# Side chains at the interface between a minibinder and a DUF695 protein

A methionine, long, flexible and nonpolar, sits near the end of a helix in the target, a bacterial DUF695 domain-containing protein. Every structure and binding outcome described here is computed, and none comes from an experiment.

Target sequence: MGILDRLFGKSEPKNPEDEYHITTTEESIKVEHPRRKTEEILWKDIEAIKLINTDEGPFAPDVWLALIGKNSGCLIPQGSKGFERVYDIVSKYENFNFENFIYSMSSTDNEEFLLWRKEE

Starting minibinder: QSERERELLKLYNHFRNLVRLVNYFAKDGSITKEQKEDFIQQALNLVEEKAKELGFKESDYKEKLEEIAAQ

The predicted pose of the binder on its target:
């Protein structure tokens, strides 16, 4: 029995990402949380995508997918229900850097990883 | 000690989330089964290396990481 089994006891820690509600439409992404302002961005307005690791966790979100536009943006915590759908859509963008996503898995400090940037 | 243990738990959460994601992509056909296995192995190697750097012995983490990888 390993250290993690002792830390978890008989049940898994609560997943804080479950409080995030991500809605995707053909035009936009919306991120809602009961204690944070609602964030929205249009797919066409996304200019960059980053993975952002924080030094928070494990009992708070510490890995975020950032969809970045000039005047809008969304932060989507990894592990939230809608994350896979958003990631599936954006990971198909030309020149999306999945290798940086893998490299982020071993980082436990504050660090940002560029996944995609819109070409001019 | 407890900071080290928090860092190890963060690594497990990160790895679990990656396995969930690549399984999703393999299920929907975005990647092949072989690509999935390669991604999981790359991630596993990185996480194990970090766990060793944090001072954990292989017996502290190996079984749990293998359990996650098999999900």
């Amino acid at each position: 029995m390993g250290i993690l089994d002792r830390l978890f006891g008989k049940s898994e820690p609560k997943n804080p990402e479950d409080e995030y509600h991500i809605t995707t439409t053909e035009e936009s992404i919306k991120v809602e949380h009961p204690r944070r302002k609602t964030e929205e961005i249009l797919w066409k307005d996304i200019e960059a995508i980053k993975l952002i690791n924080t030094d928070e966790g494990p009992f708070a979100p510490d890995v975020w997918l950032a969809l970045i536009g000039k005047n809008s943006g969304c932060l989507i915590p990894q592990g939230s229900k809608g994350f896979e759908r958003v990631y599936d859509i954006v990971s198909k963008y030309e020149n999306f850097n999945f290798e940086n996503f893998i490299y982020s898995m071993s980082s436990t400090d504050n660090e940002e990883f560029l996944l995609w940037r819109k070409e001019e | 000690q407890s900071e080290r243990e928090r860092e190890l738990l963060k690594l497990y959460n990160h790895f679990r989330n990656l396995v969930r994601l690549v399984n999703y992509f393999a299920k929907d056909g975005s990647i092949t089964k072989e690509q999935k296995e390669d991604f999981i192995q790359q991630a596993l190697n990185l996480v194990e290396e970090k766990a060793k750097e944090l001072g954990f012995k292989e017996s502290d983490y190996k079984e749990k990481l293998e359990e996650i990888a098999a999900q």

Each variant makes one substitution in the best binder so far, called the reference.

## 1. Leucine in place of His14

The starting design has no reliably modelled pose, so the contacts of His14, in its first helix, are unknown. Does the leucine variant retain less predicted affinity than the reference?

Yes, it retains less and is dropped. Leucine gives up histidine's hydrogen bonding, but with the pose still uncertain, no contact explains the loss.

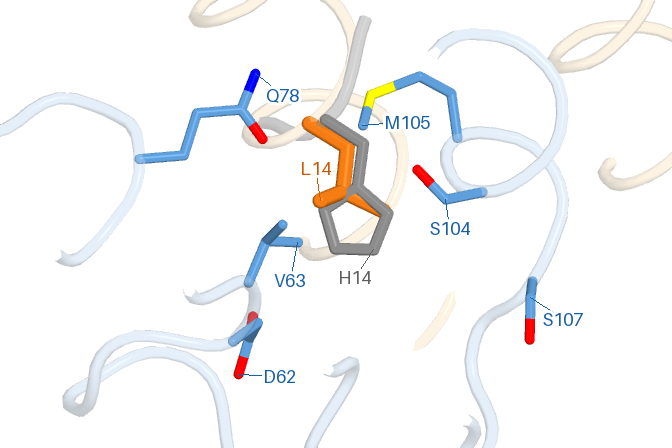
Leucine (orange) in place of His14 (gray), with target residues including Asp62, Val63 and Met105 in blue. In every panel, a dashed line is a polar contact in that particular model; the discussion ignores those that don't recur across predictions.

## 2. Valine in place of Ala43

Ala43, in the binder's second helix, likewise has no known partners. Is the valine variant predicted to hold the target more tightly?

Seemingly not; its grip stays similar and its placement unresolved. Alanine stays.

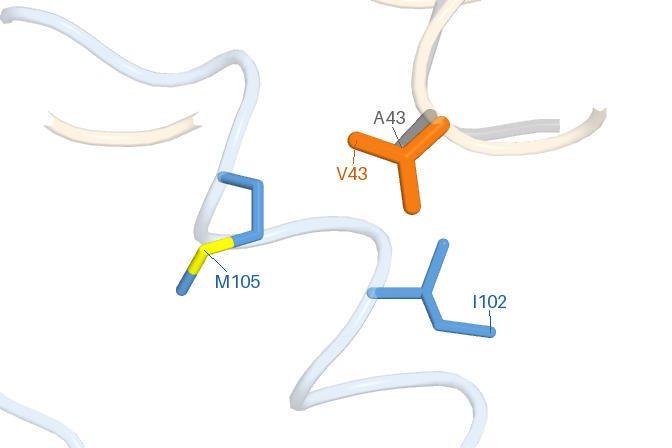
Valine in place of Ala43, with target Ile102 and Met105.

## 3. Leucine in place of Asp60

Asp60 lies in the binder's third helix. What consequence does a leucine here have for predicted binding?

Essentially none. Removing the charge does not settle the pose, and aspartate is kept.

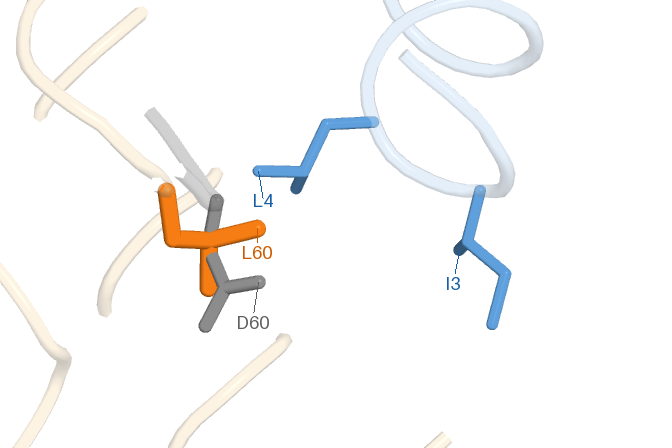
Leucine in place of Asp60, with target Ile3 and Leu4.

## 4. Arginine in place of Leu21

Leu21 is a nonpolar residue of the binder's first helix. How does the arginine variant compare with the reference in predicted affinity?

It falls short and is set aside. A charge may be unwelcome here, though neither design has a pose firm enough to show why.

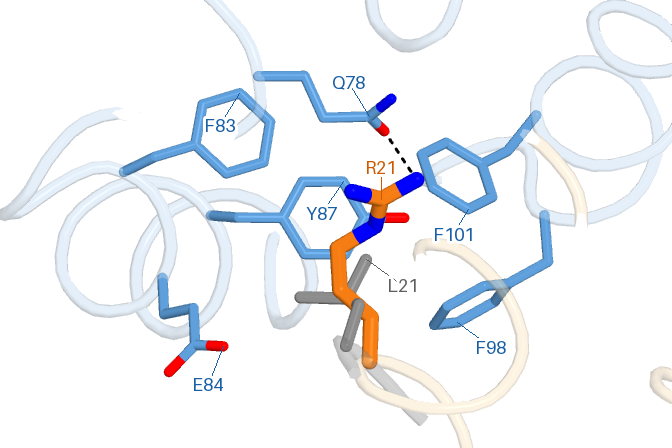
Arginine in place of Leu21, with target Glu84, Tyr87 and Phe101.

## 5. Tyrosine in place of Leu46

Is it true that tyrosine in place of Leu46, in the second helix, costs the binder some predicted binding?

True, binding is lost in the prediction, so leucine remains. The larger ring may fit poorly, but there are no dependable contacts to confirm it.

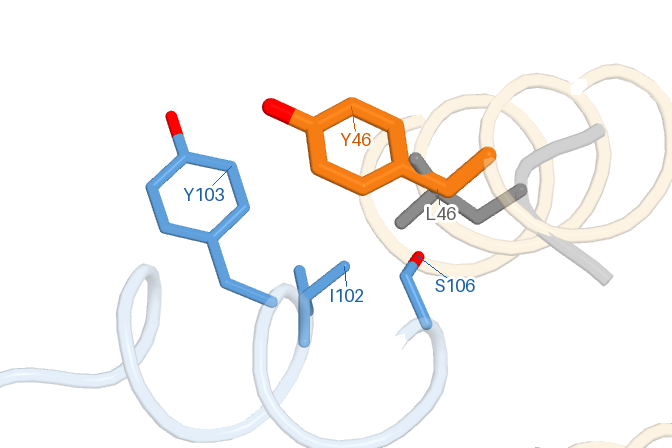
Tyrosine in place of Leu46, with target Ile102, Tyr103 and Ser106.

## 6. Arginine in place of Tyr24

Tyr24 sits late in the binder's first helix. Is trading its ring for a positive charge a predicted downgrade?

No, it is essentially a lateral move. The pose remains uncertain, and the starting design is still the reference.

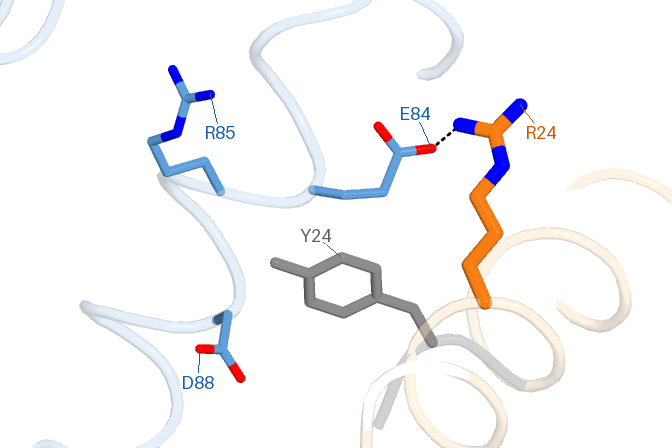
Arginine in place of Tyr24, with target Glu84, Arg85 and Asp88.

## 7. Phenylalanine in place of Leu18

Leu18, in the binder's first helix, also lacks assignable contacts. Does the phenylalanine variant retain less predicted affinity?

No, it holds far more and becomes the reference. The binder now takes a well-defined pose, with Phe18 against target Phe98, Phe101, Ile102 and Met105. The broad aromatic ring probably fills this hydrophobic patch more fully than leucine can, anchoring the helix.

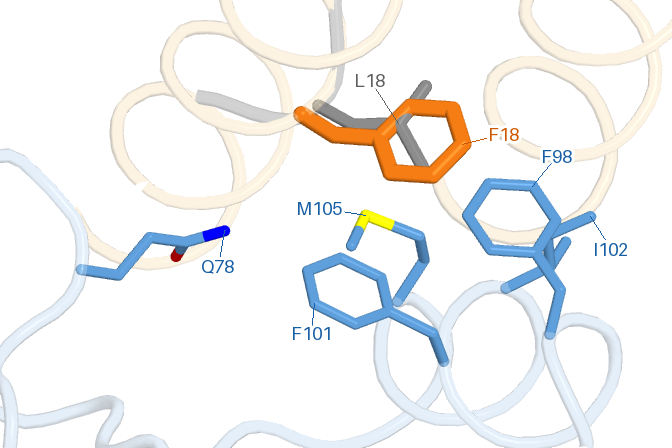
Phenylalanine in place of Leu18, with target Phe98, Phe101, Ile102 and Met105.

## 8. Lysine in place of Glu7

Glu7, early in the binder's first helix, hydrogen-bonds to target Thr108. Does lysine tighten the modelled grip?

Seemingly yes, and it is carried forward. Lys7 rests against Thr108 and forms a salt bridge with target Asp109, while binder Arg6 gains a salt bridge and a backbone hydrogen bond with target Asp55. A positive charge likely suits these acidic loops, even though binder Glu3 now lies near the like charge of Asp55.

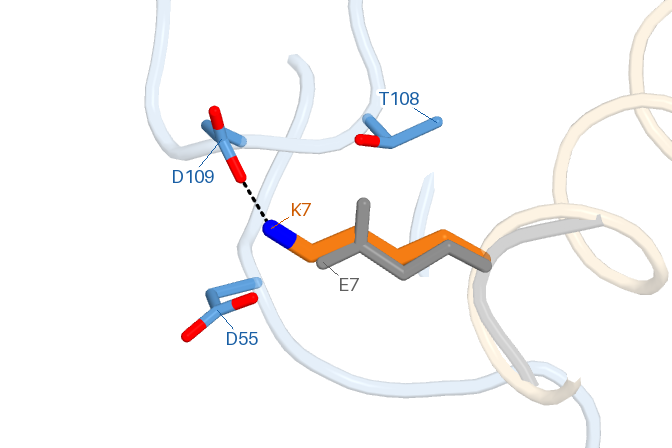
Lysine in place of Glu7, with target Asp55, Thr108 and Asp109.

## 9. Glutamate in place of Tyr24

Binder Tyr24 now lies against Glu84, Arg85 and Asp88 on a target helix. What does glutamate do to predicted binding?

Very little, and tyrosine stays. Glu24 makes no lasting contact, while binder Phe39 picks up target Ile102. The tyrosine's packing appears to contribute little.

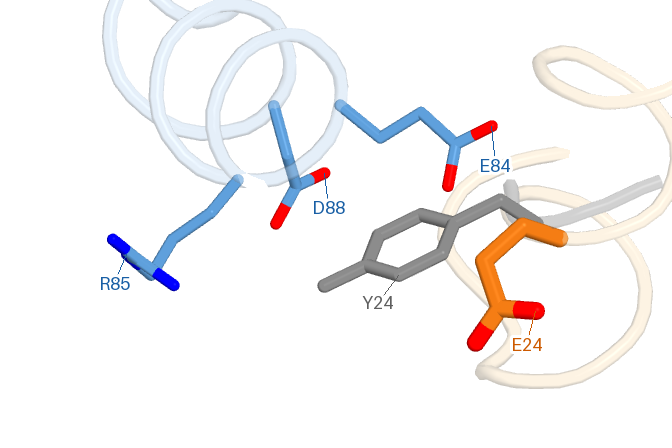
Glutamate in place of Tyr24, with target Glu84, Arg85 and Asp88.

## 10. Leucine in place of Phe15

Phe15, in the binder's first helix, only grazes target Met105. How does the leucine variant compare in computed affinity?

It matches the reference closely and is not adopted. Leu15 has no persistent target contact, and nearby contacts reshuffle without net benefit. This position seems peripheral to the interface.

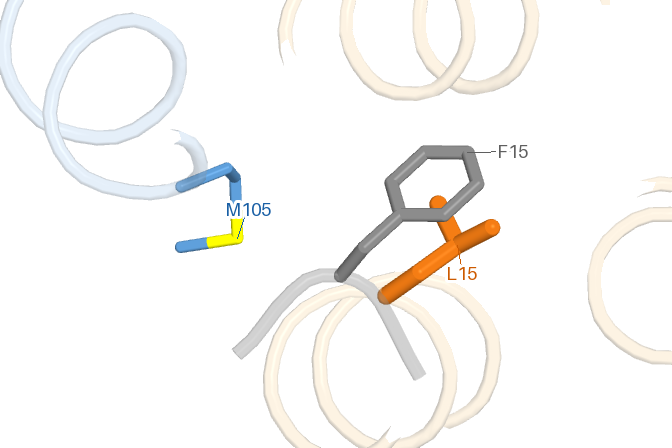
Leucine in place of Phe15, with target Met105.

## 11. Tyrosine in place of Phe39

Phe39, in the binder's second helix, leans on target Phe98. Is it true that tyrosine would cost some binding?

False; predicted binding is retained, and the reference stands. Tyr39 meets the same residue, suggesting that the ring does the work and the hydroxyl adds little.

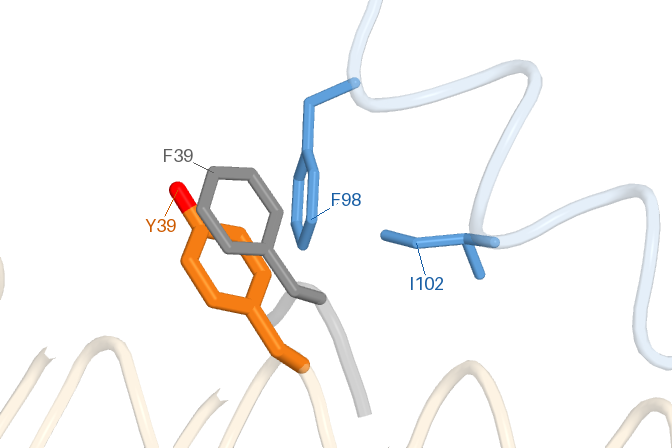
Tyrosine in place of Phe39, with target Phe98 and Ile102.

## 12. Tyrosine in place of His14

Binder His14 touches target Val63, Ser104 and Met105 and hydrogen-bonds to Ser104. Should tyrosine be considered a downgrade?

Yes, a large predicted downgrade, and it is rejected. Tyr14 keeps those contacts and adds target Gln78, while binder Lys50 reaches target Thr108, so the contacts do not explain the loss. One possibility is that the bigger rigid ring crowds a partly polar site.

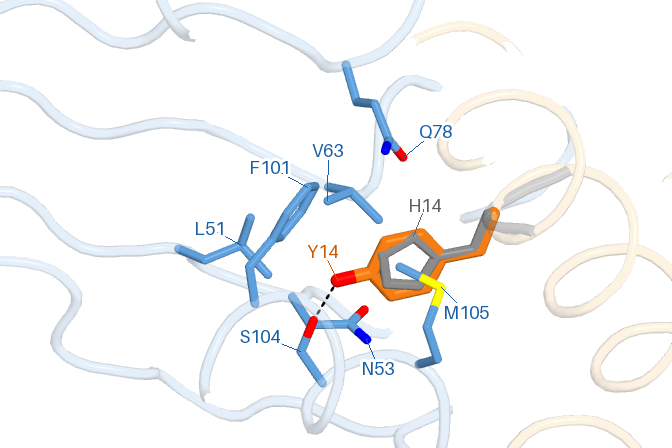
Tyrosine in place of His14, with target Val63, Gln78, Ser104 and Met105.

## 13. Valine in place of Ala43

With Phe18 and Lys7 present, binder Ala43 touches target Met105. Does the valine variant retain less predicted affinity than this reference?

No, it holds more and becomes the new reference. Val43 reaches target Ile102 as well as Met105, probably extending the hydrophobic packing around Phe18. Binder His14 also shifts its hydrogen bonding from target Ser104 to Asp62. The same substitution is neutral in variant 2, so its benefit may depend on an already anchored binder.

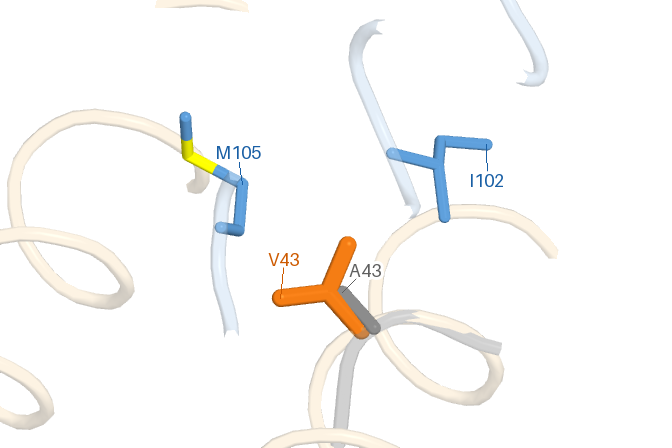
Valine in place of Ala43, with target Ile102 and Met105.

## 14. Asparagine in place of His14

Binder His14 now contacts target Asp62, Val63 and Met105, hydrogen-bonding to Asp62 and the Met105 backbone. Is asparagine expected to hold on more tightly?

Seemingly not; the predicted grip stays similar, and histidine remains. Asn14 keeps both the packing and the hydrogen bond with Met105, which may be enough for a small polar residue to stand in.

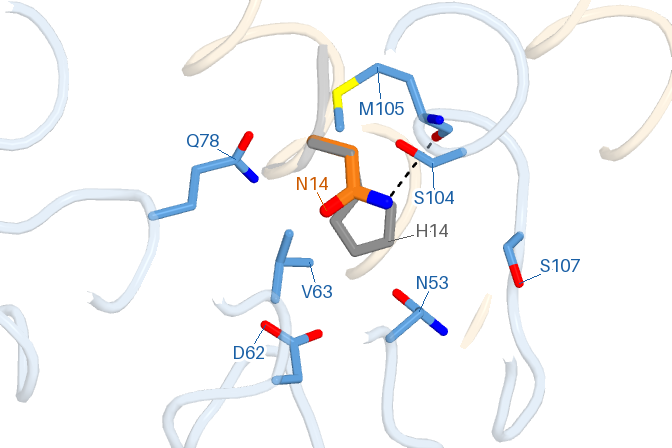
Asparagine in place of His14, with target Asp62, Val63 and Met105.

## 15. Isoleucine in place of Val47

Val47, in the binder's second helix, just brushes target Met105 and Ser106. What consequence does isoleucine have?

None of note for computed binding, so valine is kept. Ile47 settles against Ser106, but a small polar partner probably offers little hydrophobic reward.

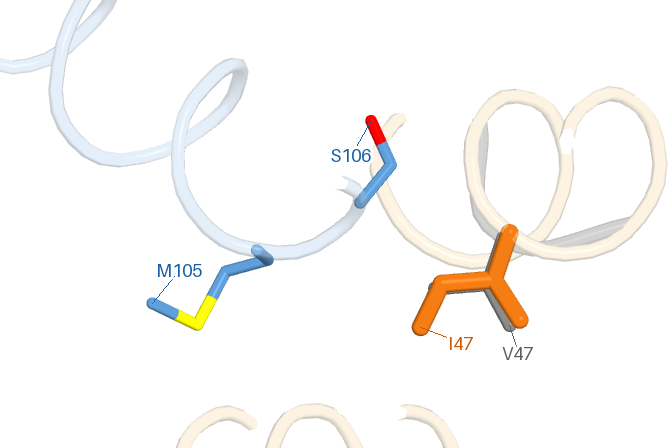
Isoleucine in place of Val47, with target Met105 and Ser106.

## 16. Lysine in place of His14

Binder His14 still spans target Asp62, Val63 and Met105. How does the lysine variant compare in predicted affinity?

It is a close match and is not taken up. Lys14 lies along Val63 and Met105 and hydrogen-bonds to target Asn53 and the backbone of Ser104 and Ser107. Together, the variants suggest that this site accepts compact or flexible polar side chains more readily than nonpolar leucine or bulky tyrosine.

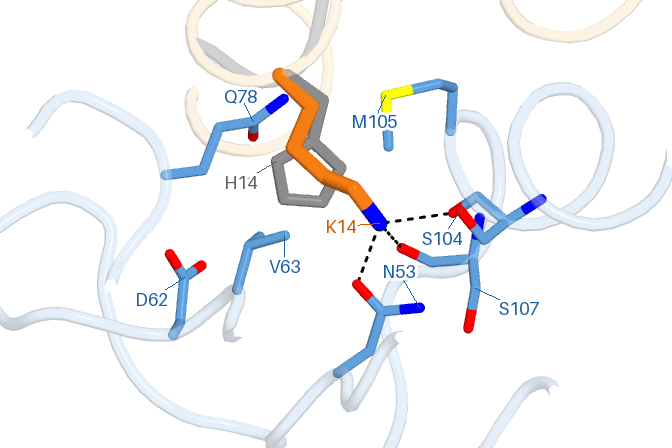
Lysine in place of His14, with target Asn53, Val63, Ser104, Met105 and Ser107.

## 17. Glutamine in place of Tyr24

Binder Tyr24 rests on target Glu84 and Asp88. Is it true that glutamine would give up some binding?

False; predicted binding holds, and the reference is unchanged. Gln24 finds no steady partner, and the contacts of binder Arg20 with target Ser80 and binder Phe39 with target Ile102 lapse. The ring again looks dispensable.

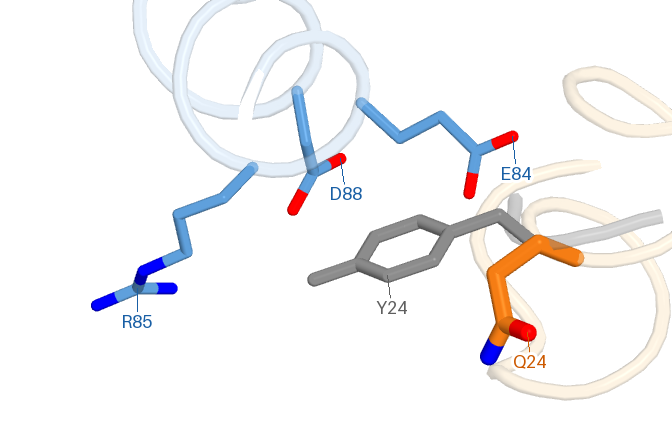
Glutamine in place of Tyr24, with target Glu84, Arg85 and Asp88.

## What does this target want from a binder?

The best design carries Lys7, Phe18 and Val43. It is predicted to bind far better than the start, through a confidently modelled interface.

Final sequence: QSERERKLLKLYNHFRNFVRLVNYFAKDGSITKEQKEDFIQQVLNLVEEKAKELGFKESDYKEKLEEIAAQ

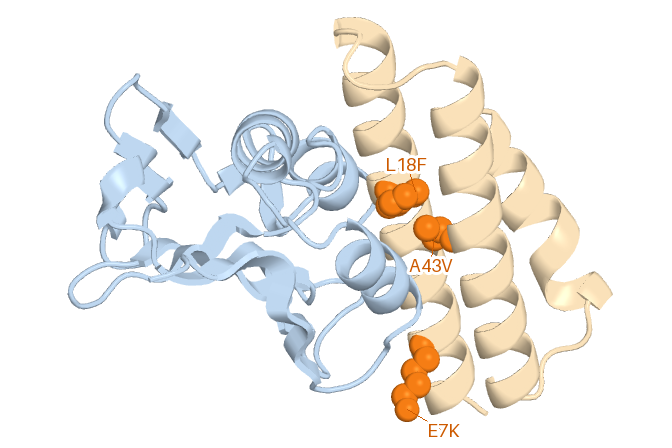
The final complex, with the target pale blue, the binder pale orange and the substituted Lys7, Phe18 and Val43 as orange spheres.

Above all, the predictions favor nonpolar cover for target Phe98, Phe101, Ile102 and Met105, with an aromatic ring at binder position 18 supported by valine at 43. Binder Leu21 and Leu46 border this patch in the final model, which may explain why arginine and tyrosine, respectively, do worse there.

They also favor positive charge toward the target's acidic loops, where binder Lys7 pairs with Asp109, Arg6 with Asp55 and Lys10 with Asp62, though only Lys7 is tested directly. Binder position 14 does best with a hydrogen-bonding histidine, asparagine or lysine, while positions 15, 24, 39 and 47 tolerate the substitutions tried without gain. The predictions argue against glutamate at 7, arginine at 21, tyrosine at 46, and leucine or especially tyrosine at 14.